Mutating a minibinder against the copper chaperone PCu(A)C

The target is the copper chaperone PCu(A)C from Alphaproteobacteria: MRLHAVPAALLALGLAATSPAHAHDYKAGPLKIGHPWSRATPGGARVAAGYLTVTNTGTEPDRLTGGAIEAAGRGELHTMSMEGGVMKMAPLADGLAIPPGQTVTLAPSGHHLMFLDLTTPLKKGERVKGTLRFERAGTVPVEFAVESLAAKAPETRSEKGPEAHDHGGHDHGH

Starting binder: DNDDNTIIFRLHNLDNGDVVVVIFISLGDGIYDVKIYENGVFRDEITAKLTKEDIMDLVEVIALEFFEPSPVRIEQ

All structures and binding outcomes here are computed predictions, not measurements.

1. Binder E65, in the helix, grazes the target around P42 and V47, while binder loop residue P71 skims target V86, M87 and K88. Is E65R/P71I deleterious to binding? Prediction: yes, so the starting design remains the baseline. R65 rests against target V47 and A48, and I71 against K88, but binder L14 loses target V86. The new contacts do not explain the decline, and neither mutation can be blamed alone.

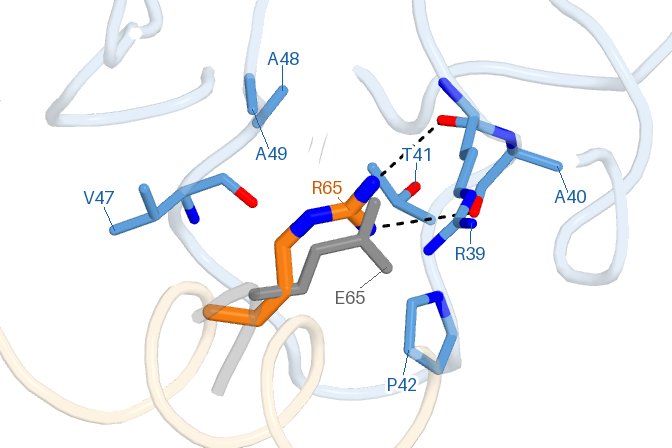
E65R, with the old side chain gray, the new one orange, and target residues including R39, V47 and A48 blue. Here and below, any dashes link polar atoms that lie close in one sampled model; the text follows the consensus of the predictions, so the two can differ.

2. Binder loop residue E68 lies against target M89 and M114. Would E68D bind any differently from the baseline? Prediction: essentially no differently, and it is not kept. The shorter D68 retains M89 and trades M114 for a hydrogen bond to target H78, perhaps an even exchange.

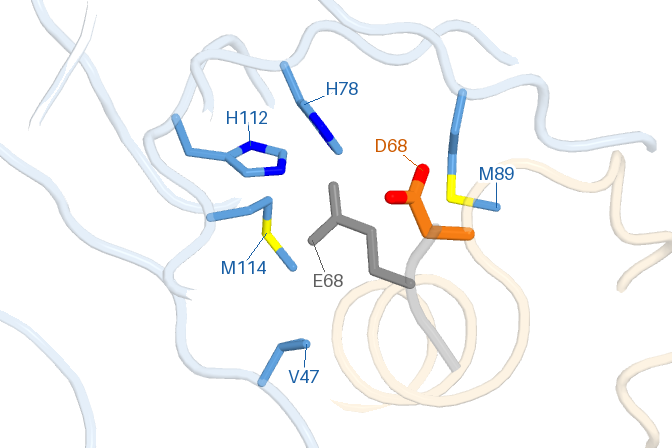
E68D among target H78, M89 and M114.

3. Binder D44, in strand 4, sits against target P42. What is D44T likely to do to binding? Prediction: likely nothing, so D44 stays. Threonine also meets P42, suggesting that another small polar residue can serve here without the charge.

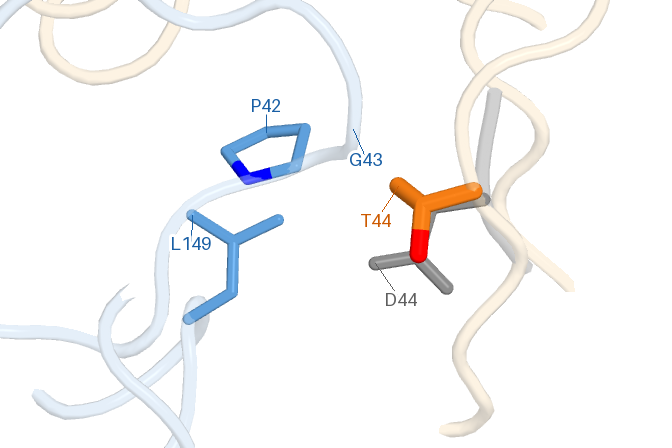
D44T with target P42, G43 and L149.

4. Binder E38, in strand 3, has no consistent contact with the target. Does E38D compromise binding relative to the baseline? Prediction: no, it roughly matches the baseline, which stands. D38 finds no steady partner either, probably why shortening the side chain matters little.

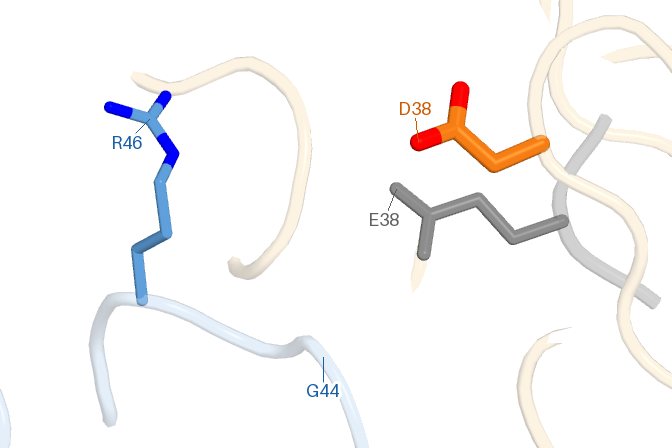
E38D with target G44 and R46.

5. Binder I74, in strand 5, makes a backbone hydrogen bond with target G85 and leans on target M87. Can you tell whether I74T damages the interface? Prediction: yes, binding likely suffers greatly, and I74 stays. The variant cannot be placed reliably on the target, so its contacts are unknown. A smaller, polar side chain may remove hydrophobic support for the backbone pairing.

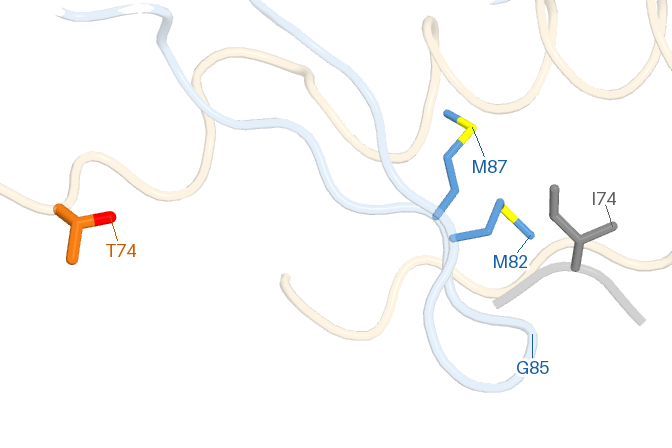
I74T laid onto the baseline's pose, with target M82, G85 and M87.

6. Binder E38 still lacks a steady target partner. Is E38Y deleterious to binding? Prediction: no, it is neutral, and the baseline is unchanged. Even the large tyrosine ring makes no lasting contact, suggesting that this position contributes little in this baseline.

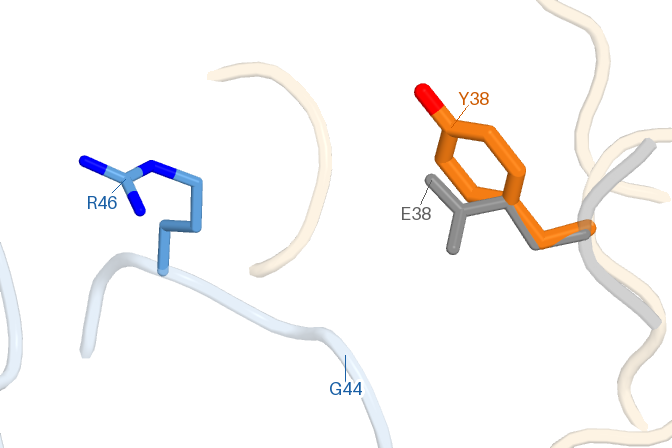
E38Y with target G44 and R46.

7. Binder D44 touches target P42, and binder helix residue F66 covers target P42 and G44. Would D44L/F66Y bind any differently from the baseline? Prediction: yes, more weakly, so the pair is dropped. L44 still meets P42, while Y66 adds target A45 and a hydrogen bond to the target G43 backbone. These contacts offer no clear reason for the loss.

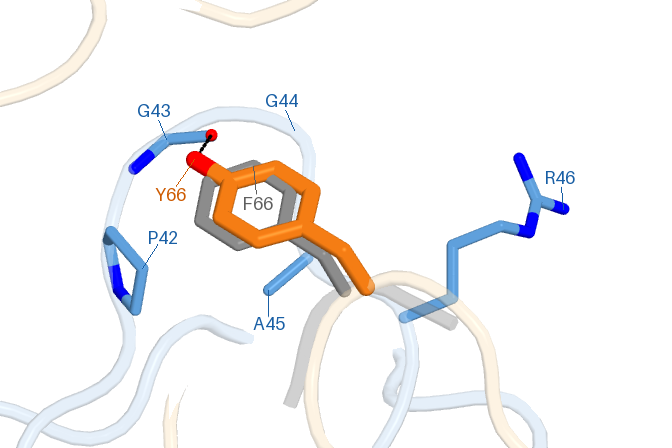
F66Y, from D44L/F66Y, with target P42 through R46.

8. Binder F66 again starts out against target P42 and G44. What is F66Y alone likely to do to binding? Prediction: likely enhance it, and this becomes the baseline. Y66 lies along target P42, G43 and A45 and hydrogen-bonds to the G43 backbone. Tyrosine keeps the aromatic ring and adds a hydroxyl, which plausibly suits a glycine-rich loop with accessible backbone. This also points to D44L as the liability in trial 7.

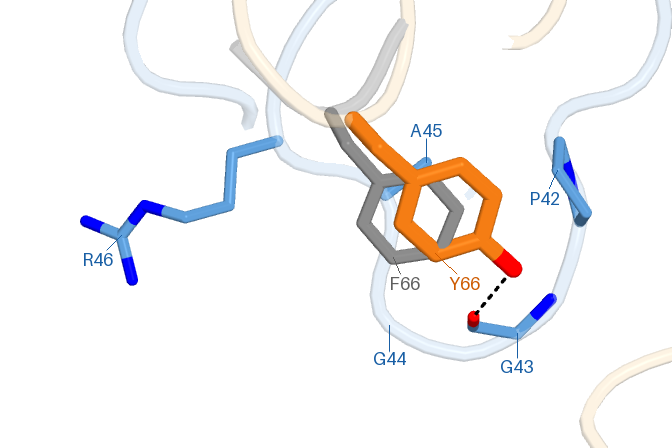
F66Y with target P42, G43, G44 and A45.

9. Binder R43, in strand 4, touches target G43. Binder E65 now rests on target V47 and shares backbone hydrogen bonds with target R46 and V47. Does R43I/E65D compromise binding? Prediction: yes, and the baseline stands. I43 keeps the G43 contact, while D65 touches target P42 and forms a salt bridge with target R39, but gives up the backbone bonds. Binder I36 and D44 also lose P42. The salt bridge may not repay these losses, though the two mutations' effects cannot be separated.

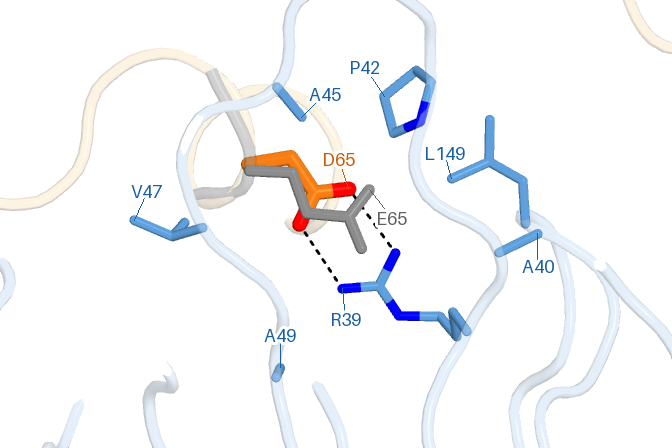
E65D with target R39, P42 and V47.

10. Binder E65 still pairs its backbone with target R46 and V47. Can you tell whether E65N damages the interface? Prediction: no, it likely benefits binding, and it joins F66Y in the baseline. N65 preserves that pairing, adds a hydrogen bond to the V47 backbone and nestles against target P42 and A45. An amide can donate a hydrogen bond where a carboxylate cannot, which may be why asparagine fits this stretch of backbone.

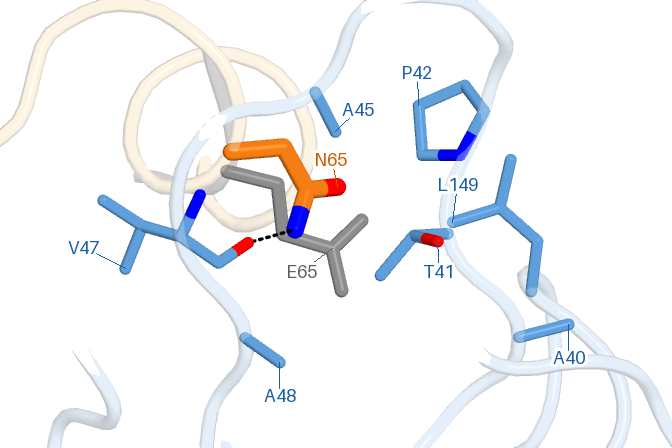
E65N with target P42, A45 and V47.

11. Binder loop residue L14 contacts target V86. Is L14I deleterious to binding? Prediction: no, it is neutral, and L14 stays. Isoleucine reaches the same valine, so this hydrophobic contact seems indifferent to where the side chain branches.

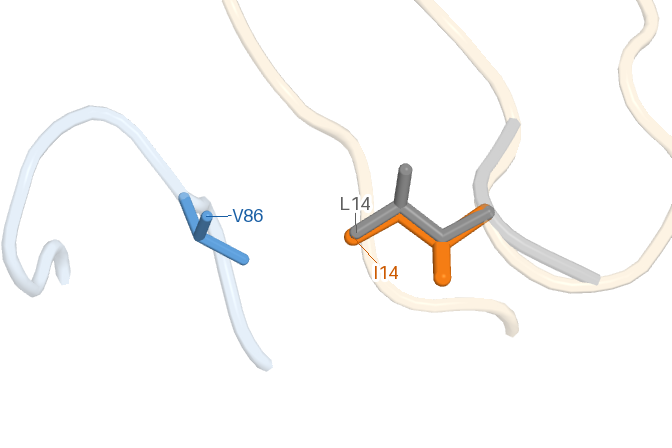
L14I beside target V86.

12. Binder D57, in the helix, only brushes target K152. Would D57N bind any differently from the baseline? Prediction: essentially no differently, so it is set aside. N57 gains a hydrogen bond to target S109, which may do little more than replace bonds to water.

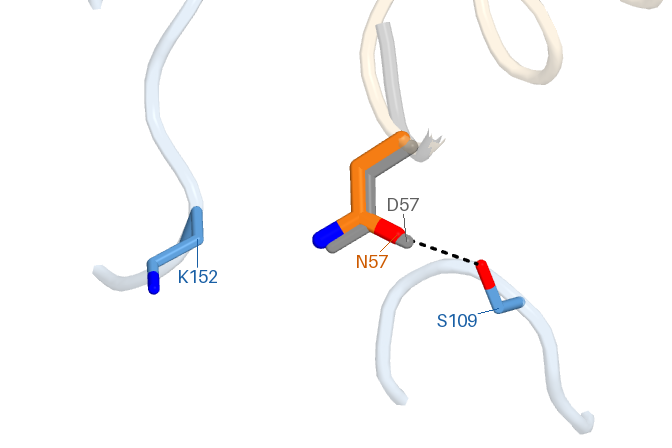
D57N with target S109 and K152.

13. Binder E68 now lies against target V47, M114 and L116, while binder V72, in strand 5, pairs its backbone with target M87. What is E68M/V72F likely to do to binding? Prediction: likely nothing, and neither is kept. M68 contacts target V47, H78, M89 and M114, and F72 keeps its backbone bond while pressing on M87 and M89. Losses elsewhere, including the bond from binder I74 to target G85, may cancel the added hydrophobic contact.

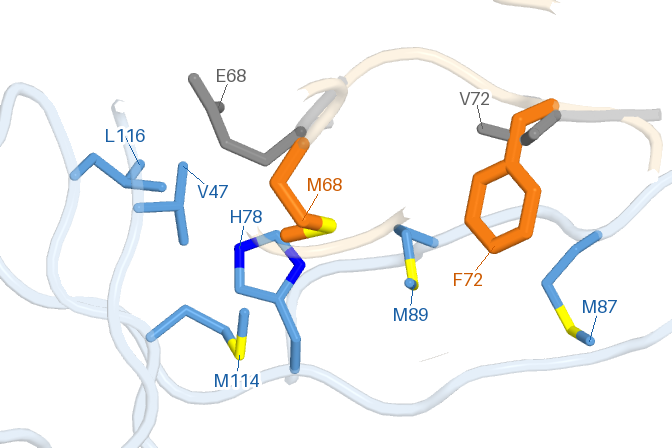
E68M/V72F with target H78, M87, M89 and M114.

14. Binder helix residue E60 lies across target M80, M82 and M87. Binder Y66 covers target P42 through A45 and hydrogen-bonds with G43 and R46. Does E60D/Y66M compromise binding? Prediction: yes, severely, and the baseline stands. D60 no longer reaches M82, M66 loses P42 and G43, and a salt bridge that the baseline now makes between binder E38 and target R46 disappears. Losing the ring and hydroxyl is a plausible cause, given trial 8, but E60D may contribute.

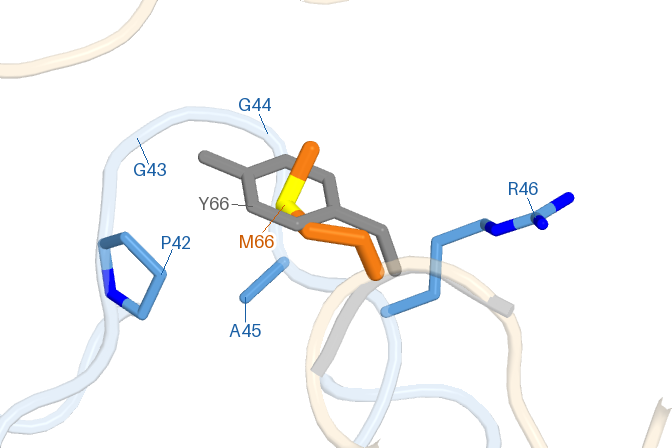
Y66M with target P42 through R46.

15. Binder D57 makes only glancing contact with target K152, and binder E68 rests on target V47, M114 and L116. Can you tell whether D57E/E68G damages the interface? Prediction: no, it likely benefits binding, and both enter the baseline. E57 forms a salt bridge with target R39 and touches target P108. G68 keeps little contact, while binder P69 settles onto M114. Glutamate's longer reach may help, as may removing a charge from a hydrophobic patch, but neither mutation is tested alone.

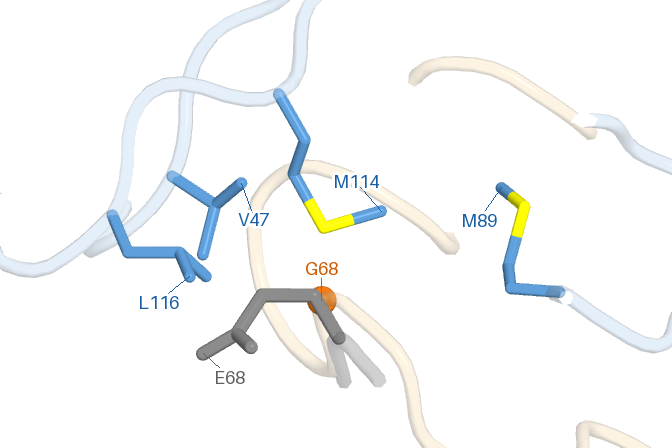
E68G with target V47, M89, M114 and L116.

16. Binder loop residue P69 sits on target M114. Is P69L deleterious to binding? Prediction: no, it is neutral, and P69 stays. Leucine keeps M114 and adds target H78 and L116, but the loss of proline's rigidity may offset the extra contact.

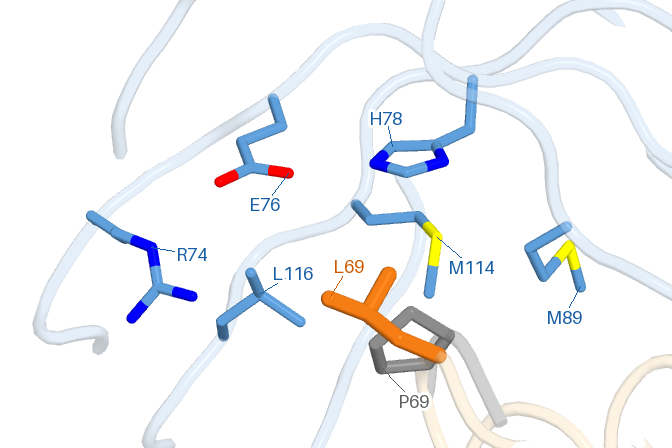
P69L with target H78, M114 and L116.

The best design of the series comes from trial 15, carries D57E/E65N/F66Y/E68G, and is predicted to bind far better than the start: DNDDNTIIFRLHNLDNGDVVVVIFISLGDGIYDVKIYENGVFRDEITAKLTKEDIMELVEVIALNYFGPSPVRIEQ

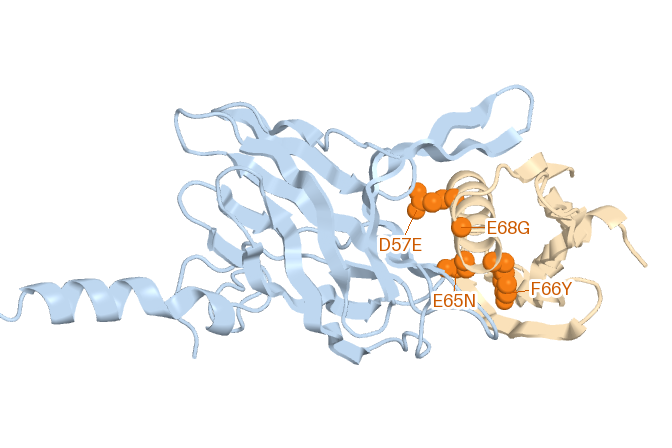
The whole final complex, with the target pale blue, the binder pale orange, and side chains that differ from the start as orange spheres.

The predictions favor a binder that satisfies the target's backbone from P42 to V47. The clearest preferences are for asparagine at binder position 65, bonding to target V47, and tyrosine at 66, covering target P42 and bonding to G43. They also favor backbone pairing from binder V72 and I74 to target M87 and G85, with a hydrophobic side chain at 74.

In the final model, binder E60, A63 and L64 cover the target's methionine-rich face, and binder I46 and L58 meet target L149. Acidic binder residues E38, D54 and E57 pair with target R46, K152 and R39, respectively, though the individual worth of these contacts is not established. Glutamate at binder 57 and glycine at 68 are favored as a pair.

On the binder, the predictions argue against threonine at 74 and, by comparison of variants, leucine at 44. Arginine or aspartate at 65 and methionine at 66 are also suspect, although each appears only alongside another mutation. Larger hydrophobic residues at 68, 69 and 72 bring no predicted gain, so extra contact alone is a poor reason to keep a mutation.